Designing an antibody Fv against a cyclic nucleotide-binding domain

The target is a cyclic nucleotide-binding domain-containing protein from Alphaproteobacteria, possibly a single domain of it, and the site of interest lies on its loops.

Target sequence: MNTTLEMMEKIPFFSGFSHEEKKLLAVSDRSFVRFKDGEVIIQQGDFENSAVFIILTGSASVRKEEYHNHIIDYIETGSIVGEAAFLVNGRSRMASIIADGVVETFTLDRNTLEQFDCALQLKITRKLAEIIVERLDKMHGAMAALID

Starting antibody Fv: VH: DVQLQESGPSLVKPSQTLSLTCSVTGDFASDKSWSWIRKFPGNRLEYMGYVKYDGRTRYNPSLKSRISITRDTSKNQYYLDLNSVTTEDTATYYCANKRLYYWGQGTLVTVSA VL: DIVLTQSPATLSVTPGNSVSLSCRASQSVGIELHWYQQKSHESPRLLIKYASKLQSGIPSRFSGSGSGTDFTLSINSVETEDFGMYFCQQSFYFPLTFGGGTKLEIK

This is the structural model for those sequences.
């Protein structure tokens, strides 16, 4: 519990949450999941699992079937994955996320989100939207560099 | 290399349960989920649902509680049950892997009094 | 459910000519749009996955393009073995859905 809250304090996603809010986020025993080396965190094409994951320690690889399951990207500590299926009901997982060594995550599924009061749900959703905007901005920057 | 074969009755009476079997052979280590799809007269295809190797399922909402997909992993067989059929359920039924890369030959099931 | 609208419904072509088949999605499906061929009395055969990725064993005269809502299957220099039905299918949202098909027939 204390070590878990200490890990959350180091992760930018949680920086805008109060101590009480962080405790509410950590109340479920299933909010913290540890993965072994090579374990599947997210399976591409999955419709049953809508959880979002925040990497607390470790790193993971991103693989897509359309690129022959080669590693196309890496996920670092502090990164958030799986937000699309968490935010949009019925969406498929667009990539596989595989643990690279031991990975510790904070995870939140839609059922758990819906049990929080509306203010907390809004705050979580807003933080995820901000991350998506940051990713869009980085993509636009990368595309502009290729046009030059 | 994966091979799929559907089997079951070709004629079913209205209000009965349509029951089909999909037998899977070959190298299927990378495929852990199996789907059922049907093709109606007039070439309309409908995805029905899937079952994972661990028994979890997901079904097209259009079929509501009428559908059940189950498995027997010791036999590499996957089963479709569709309850309370009508003539509107007349179609060619296919099993396939989850990504729909490998399809069975299909079996025509006619629902008729 | 995502509706996939294919056009034209029927396409008559002389072998050797090139054709394009259209699939339009009712909302964005990203690149998770796949193309199948089905000949009479056969099961569907995957041609293109993820909008543009040619399936192993499929002739290079087949190609796919598009993203979001508008997708195209192209057949360069149609051969007599290419006649049959063509379906698009999306895997972005559950349930998976198929287009109504385009029939490719000899002119």
């Amino acid at each position: 519990m204390n070590t878990t809250l200490e890990m959350m304090e180091k992760i930018p996603f949680f920086s805008g949450f109060s101590h009480e809010e962080k405790k509410l986020l950590a109340v479920s025993d299933r909010s913290f999941v540890r993965f072994k080396d090579g374990e599947v965190i997210i399976q591409q094409g999955d419709f049953e699992n809508s959880a979002v994951f925040i990497i607390l320690t470790g790193s993971a690889s991103v693989r897509k079937e359309e690129y022959h399951n080669h590693i196309i990207d890496y996920i670092e500590t502090g990164s958030i994955v799986g937000e699309a299926a968490f935010l949009v009901n019925g969406r498929s997982r667009m990539a596989s996320i595989i643990a690279d060594g031991v990975v510790e995550t904070f995870t939140l599924d839609r059922n758990t989100l819906e049990q929080f009061d509306c203010a907390l749900q809004l705050k979580i959703t807003r933080k995820l939207a901000e991350i998506i905007v940051e990713r869009l901005d980085k993509m636009h920057g990368a595309m502009a560099a290729l046009i030059d | 290399d994966v091979q799929l074969q559907e089997s079951g009755p070709s004629l079913v009476k209205p209000s009965q349960t349509l029951s089909l079997t999909c037998s899977v052979t070959g190298d299927f280590a990378s495929d852990k989920s199996w789907s059922w799809i049907r093709k109606f007269p007039g070439n309309r295809l409908e995805y029905m649902g899937y079952v994972k190797y661990d028994g979890r399922t997901r079904y097209n909402p259009s079929l509501k509680s009428r559908i059940s997909i189950t498995r027997d992993t010791s036999k590499n067989q996957y089963y479709l049950d569709l309850n309370s059929v009508t003539t509107e359920d007349t179609a060619t039924y296919y099993c396939a892997n989850k990504r729909l890369y490998y399809w069975g030959q299909g079996t025509l099931v006619t629902v008729s009094a | 459910d995502i509706v996939l609208t294919q056009s034209p419904a029927t396409l008559s072509v002389t072998p050797g000519n090139s054709v394009s088949l259209s699939c339009r999605a009712s909302q964005s499906v990203g690149i998770e749009l796949h193309w199948y061929q089905q000949k009479s009395h056969e099961s569907p055969r995957l041609l293109i996955k993820y909008a543009s990725k040619l399936q192993s064993g499929i002739p290079s005269r087949f190609s796919g393009s598009g993203s979001g809502t508008d997708f195209t299957l192209s057949i360069n220099s149609v051969e007599t073995e290419d006649f049959g039905m063509y379906f698009c299918q999306q895997s972005f949202y559950f349930p998976l859905t198929f287009g109504g098909g385009t029939k490719l027939e000899i002119k």

The site has three parts: Q43 to N49, where F47 sits between the acidic D46 and E48; E65 to Y67, with two adjacent glutamates; and V88 to S92 together with M94. Target residues carry no prefix, while H: and L: mark the binder's heavy and light chains. Numbering runs sequentially along each chain and follows no antibody scheme.

All structures and outcomes here are computed predictions, plausible but not verified by measurement. Each design is made from, and compared with, the best one so far, called the parent.

1. Following L:L96P, predicted binding to the target is reduced. In the parent, this CDR-L3 leucine rests against F47, and with proline the binder has no reliable placement. Proline offers less reach and constrains the backbone, so it may both withdraw a hydrophobic contact and distort the loop. Leucine stays.

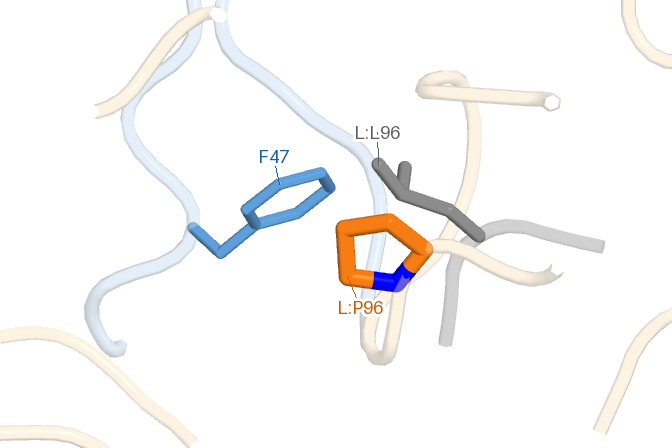
L:L96P beside F47, with the old side chain in gray, the new one in orange and the target in blue. These views use one predicted model apiece and draw its polar contacts as dashes; the description keeps to bonds found in a majority of the models.

2. Under L:Y50E, modelled binding is far worse. The CDR-L2 tyrosine hydrogen-bonds to Q44 and E65 and lies against E65 and E66. The variant yields no trustworthy complex, plausibly because it removes the ring and brings a negative charge up to two target glutamates. The parent is kept.

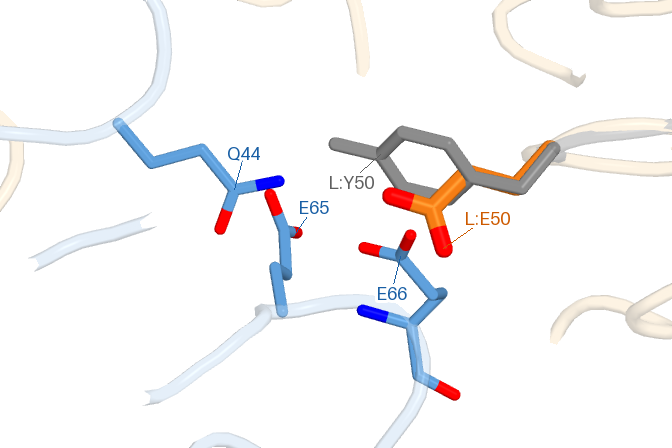
L:Y50E laid onto the parent's pose, with Q44, E65 and E66.

3. With L:Y93R, predicted binding comes out much weaker than for the parent. This CDR-L3 tyrosine leans on R91, and the arginine variant cannot be placed with confidence. An aromatic ring is a good partner for an arginine side chain, whereas a second positive charge probably repels it. Tyrosine is retained.

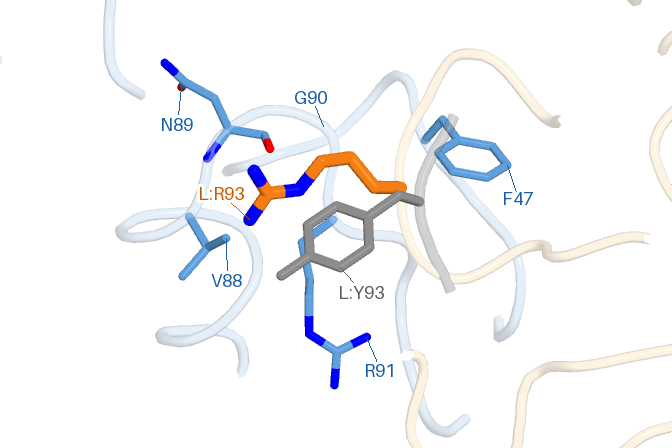
L:Y93R with F47 and the stretch from V88 to R91.

4. Computed for L:Y50R: much weaker binding to the target. Arginine might seem a natural partner for E65 and E66, yet no dependable binding mode emerges, and the substitution is dropped. Since both charges fail here, the tyrosine's packing against these glutamates probably matters more than charge pairing.

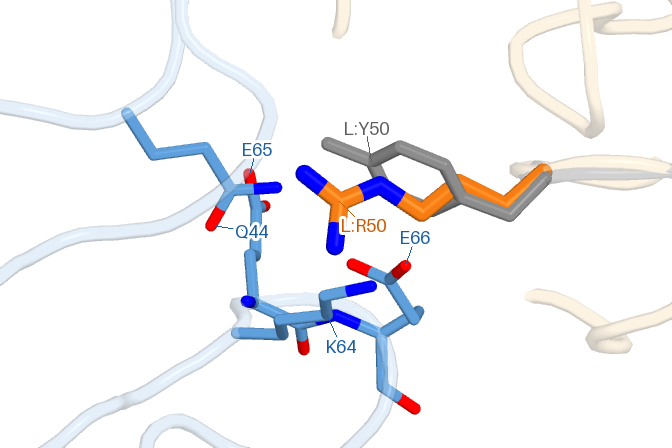
L:Y50R superimposed on the parent's pose, with Q44, K64, E65 and E66.

5. The thing to know about L:Y50F is that it strengthens the predicted interaction. Phenylalanine keeps the packing against E65 and E66 but gives up the hydrogen bonds to Q44 and E65. Elsewhere, H:R99 stops packing against E65, and L:E32 loses its hydrogen bond to S92. The ring thus appears to be the useful part of tyrosine, although these lost contacts do not explain the gain. This design becomes the parent.

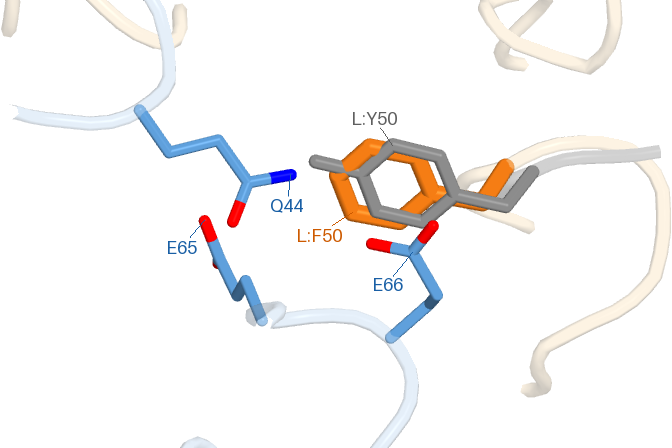
L:Y50F next to Q44, E65 and E66.

6. If the binder undergoes L:K53Y, its complex with the target is expected to form much less readily. The CDR-L2 lysine lies along E66, and the tyrosine variant has no convincing bound arrangement. A flexible, positive side chain may suit this acidic spot better than a bulky neutral ring. Lysine stays.

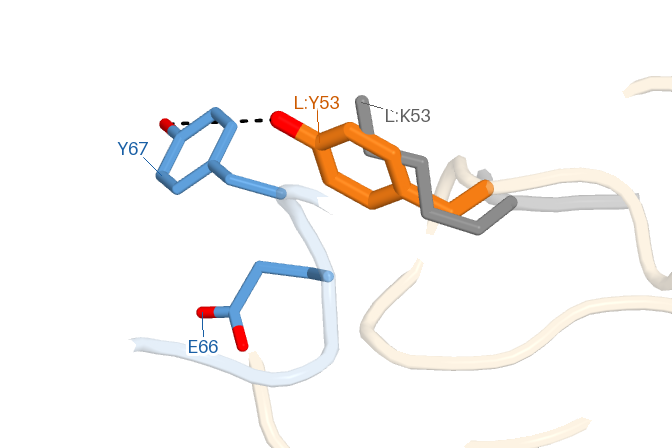
L:K53Y near E66 and Y67.

7. Following H:R58V/L:S91D/L:F92L, computed binding is enhanced. In CDR-H2, valine loses the arginine's hydrogen bond to the F47 backbone but packs against both F47 and E48. In CDR-L3, L:D91 only grazes F47 and S92, where the serine's backbone had bonded to S92. L:L92 preserves the phenylalanine's contacts with R91 and M94 and its backbone-to-backbone hydrogen bond with S92. Nearby, H:Y50 trades a hydrogen bond to E48 for bonds to D46 and the F47 backbone and settles against F47, while H:K98 loses a salt bridge to D46. A closer fit around F47 may be responsible, but no single substitution can be credited. All three are carried forward.

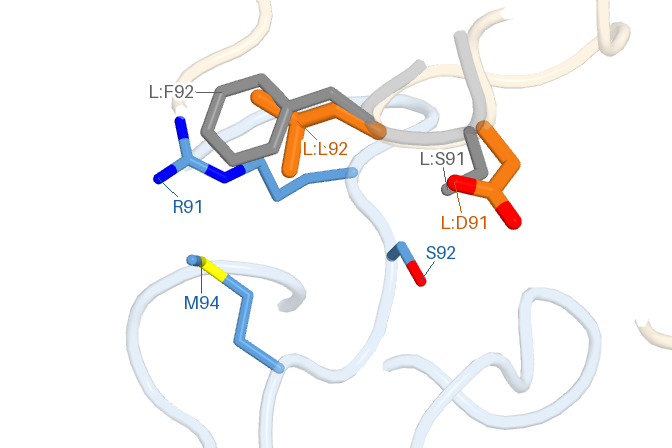
L:S91D/L:F92L with R91, S92 and M94.

8. Under L:F50L/L:D91N/L:L96F, predicted binding is far worse. In the parent, L:F50 meets E65 and E66, L:D91 brushes F47 and S92, and L:L96 packs against F47. The variant's placement is too uncertain to assign contacts. Losing the ring at L:50 or crowding F47 from L:96 could each be costly, but the effects cannot be separated. None is kept.

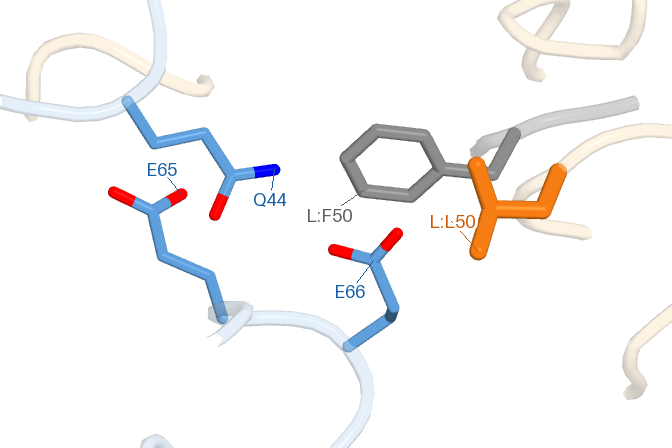
L:F50L with Q44, E65 and E66.

9. With H:Y101R/L:L92V/L:F94D, modelled binding comes out much weaker than for the parent, which is retained. No credible complex is found. The substitutions affect all three parts of the site: H:Y101 in CDR-H3 contacts E65, L:L92 contacts R91, S92 and M94, and L:F94 in CDR-L3 packs against F47 while its backbone bonds to that of G90. Putting a carboxylate beside the hydrophobic F47 is a reasonable suspect, though it is not tested alone.

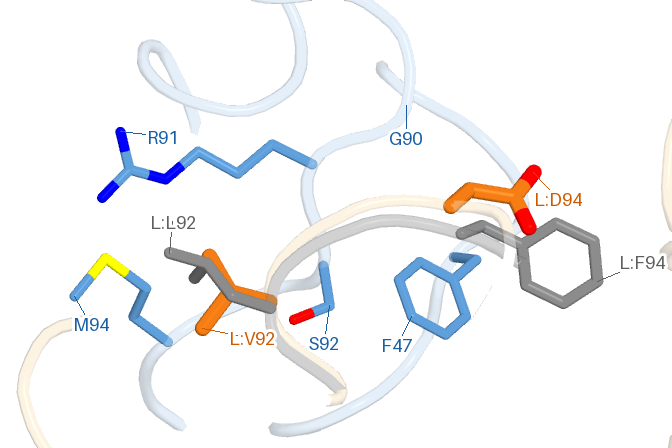
L:L92V/L:F94D among F47, G90, R91, S92 and M94.

10. Computed for L:Y93L: essentially unaltered binding. In the parent, the tyrosine both packs against R91 and hydrogen-bonds to it, and leucine keeps only the packing. H:Y50 switches a hydrogen bond from D46 to E48, and H:K98 regains its salt bridge to D46. Read alongside design 3, this suggests that L:93 needs an uncharged packing surface, which need not be aromatic. The parent is unchanged.

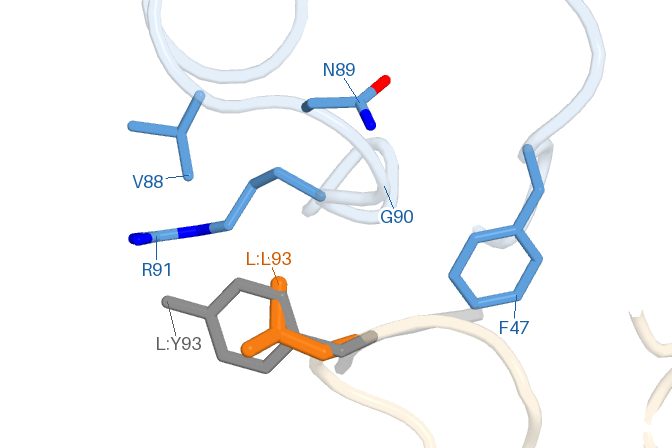
L:Y93L with F47, V88, N89, G90 and R91.

11. The thing to know about H:Y101R is that it leaves the predicted interaction about where it is. The tyrosine's hydrogen bond and packing with E65 disappear, and arginine makes no lasting target contact. L:K49, however, gains a salt bridge to E65, which may compensate. The loss in design 9 therefore probably involves its light-chain substitutions. Tyrosine stays.

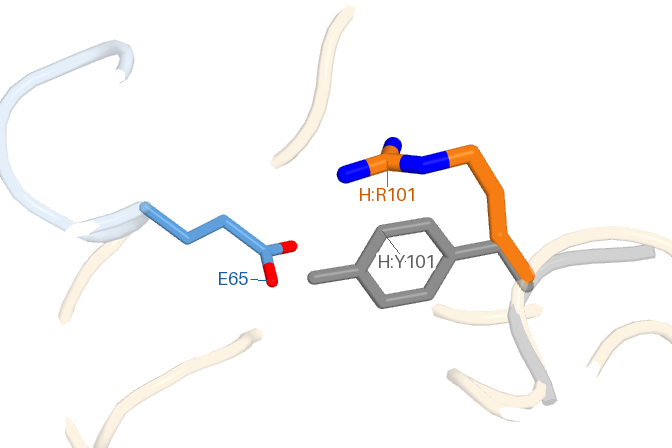
H:Y101R and the target's E65.

12. If the binder undergoes H:Y101N, the complex is expected to form about as readily. Asparagine also gives up the tyrosine's contacts with E65 without finding others, and L:K49 again forms a salt bridge there. Two quite different replacements give the same result, so the contacts of H:Y101 appear replaceable. The parent is kept.

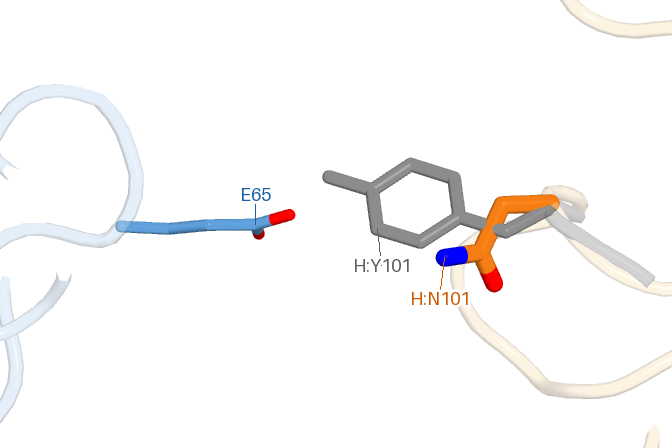
H:Y101N and the target's E65.

13. Following L:D91I, predicted binding is effectively unaltered. Isoleucine, like aspartate, makes only glancing contact with F47 and S92. H:Y50 moves a hydrogen bond from D46 to E48, and H:K98 exchanges its bond to the G45 backbone for a salt bridge to D46. That an acid and a hydrophobic residue do equally well suggests this side chain contributes little. Aspartate remains.

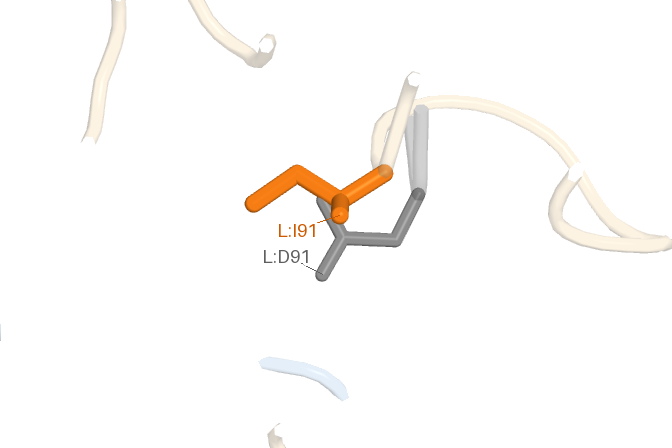
L:D91I, with no target residue near enough to be drawn.

14. Under H:Y101L/L:F50L/L:D91A, computed binding is far worse. H:L101 has no stable target contact, L:L50 reaches E66 but no longer E65, and L:A91 still only skims F47 and S92. H:Y50 and H:K98 rearrange as in design 13, and L:E32 comes to rest against M94. Since H:101 and L:91 tolerate other replacements, suspicion falls on L:F50L, shared with design 8 but never isolated. Removing two rings from E65 at once may also matter. The parent stands.

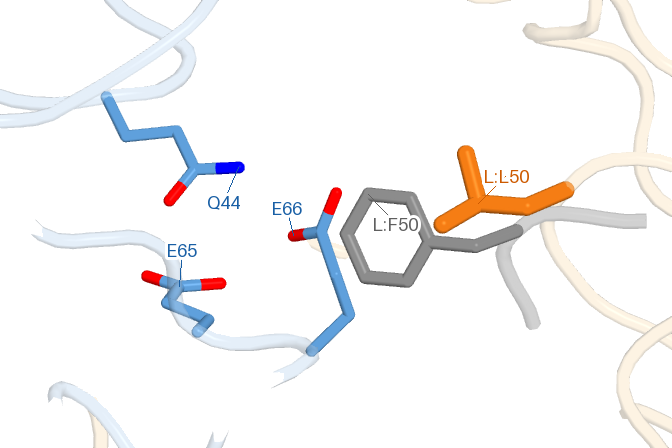
L:F50L shown with Q44, E65 and E66.

15. With H:K98F, predicted binding comes out stronger than for the parent. The CDR-H3 lysine hydrogen-bonds to the backbone of G45, whereas phenylalanine packs against that residue. H:Y50 meanwhile loses its packing with F47. Glycine leaves its backbone accessible, and a flat ring may cover it well while avoiding the cost of partly burying a charge. This design becomes the parent.

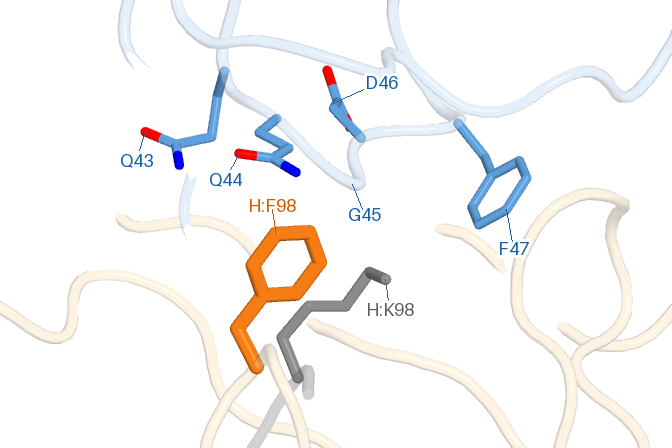
H:K98F beside the target loop from Q43 to F47.

16. Computed for H:D54N: binding about the same as the parent's. Neither residue at this CDR-H2 position makes a persistent target contact, although H:K52 gains packing against D46. Removing a negative charge might seem helpful against an acidic site, but this one is probably too peripheral to matter. The substitution is not kept.

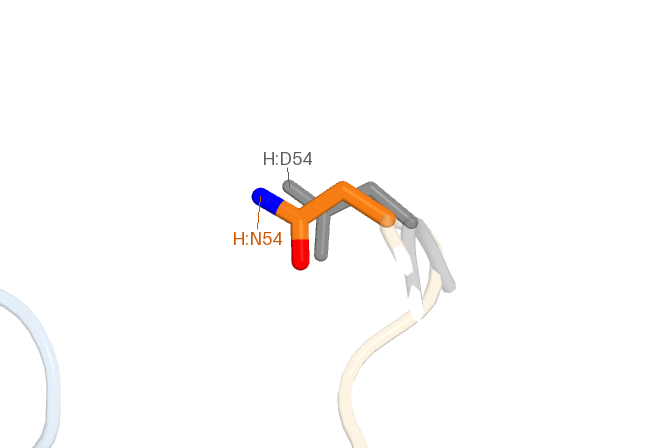
H:D54N, with no target residue close enough to appear.

17. The thing to know about L:G30I is that it leaves the modelled interaction strength essentially alone. The CDR-L1 glycine has no regular contact with the target, while isoleucine reaches M94, and the backbone of L:L92 gains a hydrogen bond to S92. The contacts do not explain why these additions bring no benefit. Glycine stays.

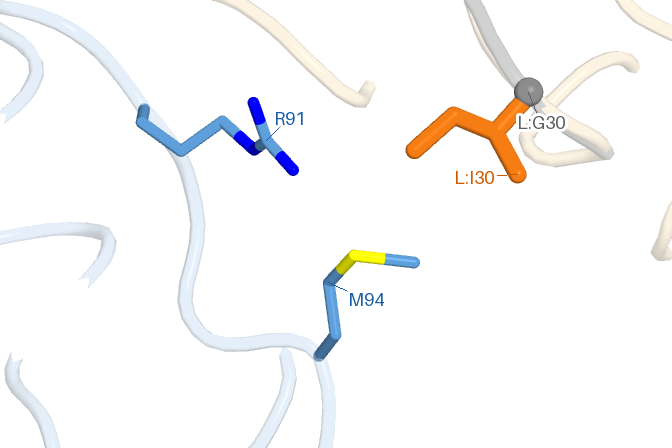
L:G30I with the target's R91 and M94.

The best design overall is design 15, which carries H:R58V/H:K98F/L:Y50F/L:S91D/L:F92L. It is predicted to bind far better than the starting Fv, and its interface is modelled with confidence.

Final sequence: VH: DVQLQESGPSLVKPSQTLSLTCSVTGDFASDKSWSWIRKFPGNRLEYMGYVKYDGRTVYNPSLKSRISITRDTSKNQYYLDLNSVTTEDTATYYCANFRLYYWGQGTLVTVSA VL: DIVLTQSPATLSVTPGNSVSLSCRASQSVGIELHWYQQKSHESPRLLIKFASKLQSGIPSRFSGSGSGTDFTLSINSVETEDFGMYFCQQDLYFPLTFGGGTKLEIK

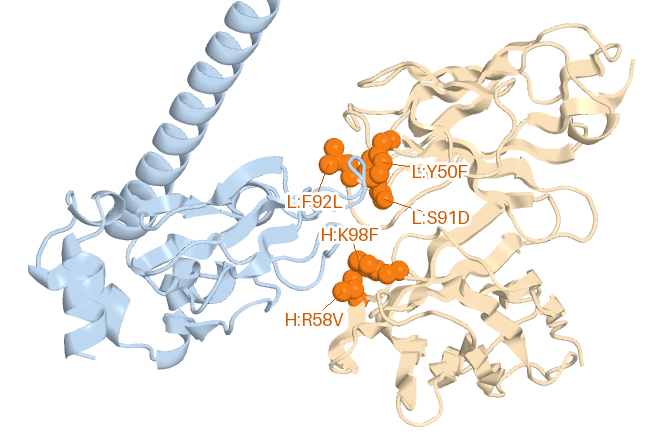
The whole final complex, with the target in pale blue, the binder in pale orange and the side chains that differ from the start as orange spheres.

At E65 and E66, the predictions favor an aromatic ring at L:50, with phenylalanine ahead of tyrosine, and lysine over tyrosine at L:53. H:R99 supplies a salt bridge to E65. Around G45 and F47 they favor hydrophobic packing: phenylalanine at H:98, leucine at L:96 and, on less direct evidence, L:F94 and H:V58. The neighboring D46 and E48 are met by hydrogen bonds from H:Y50 and salt bridges from H:K52, with H:R56 also pairing with E48, although none of these three is varied. Along G90 to M94, the favored binder uses CDR-L3 backbone hydrogen bonds and sizeable uncharged side chains, leucine at L:92 and tyrosine or leucine at L:93.

The predictions leave room for variation at H:54, H:101, L:30 and L:91. They disfavor either charge at L:50, arginine at L:93, tyrosine at L:53 and proline at L:96, and they cast doubt on leucine at L:50 and aspartate at L:94, both seen only in combinations. Although the site is rich in acids, the predicted gains come with well-placed nonpolar side chains, and none comes from adding positive charge.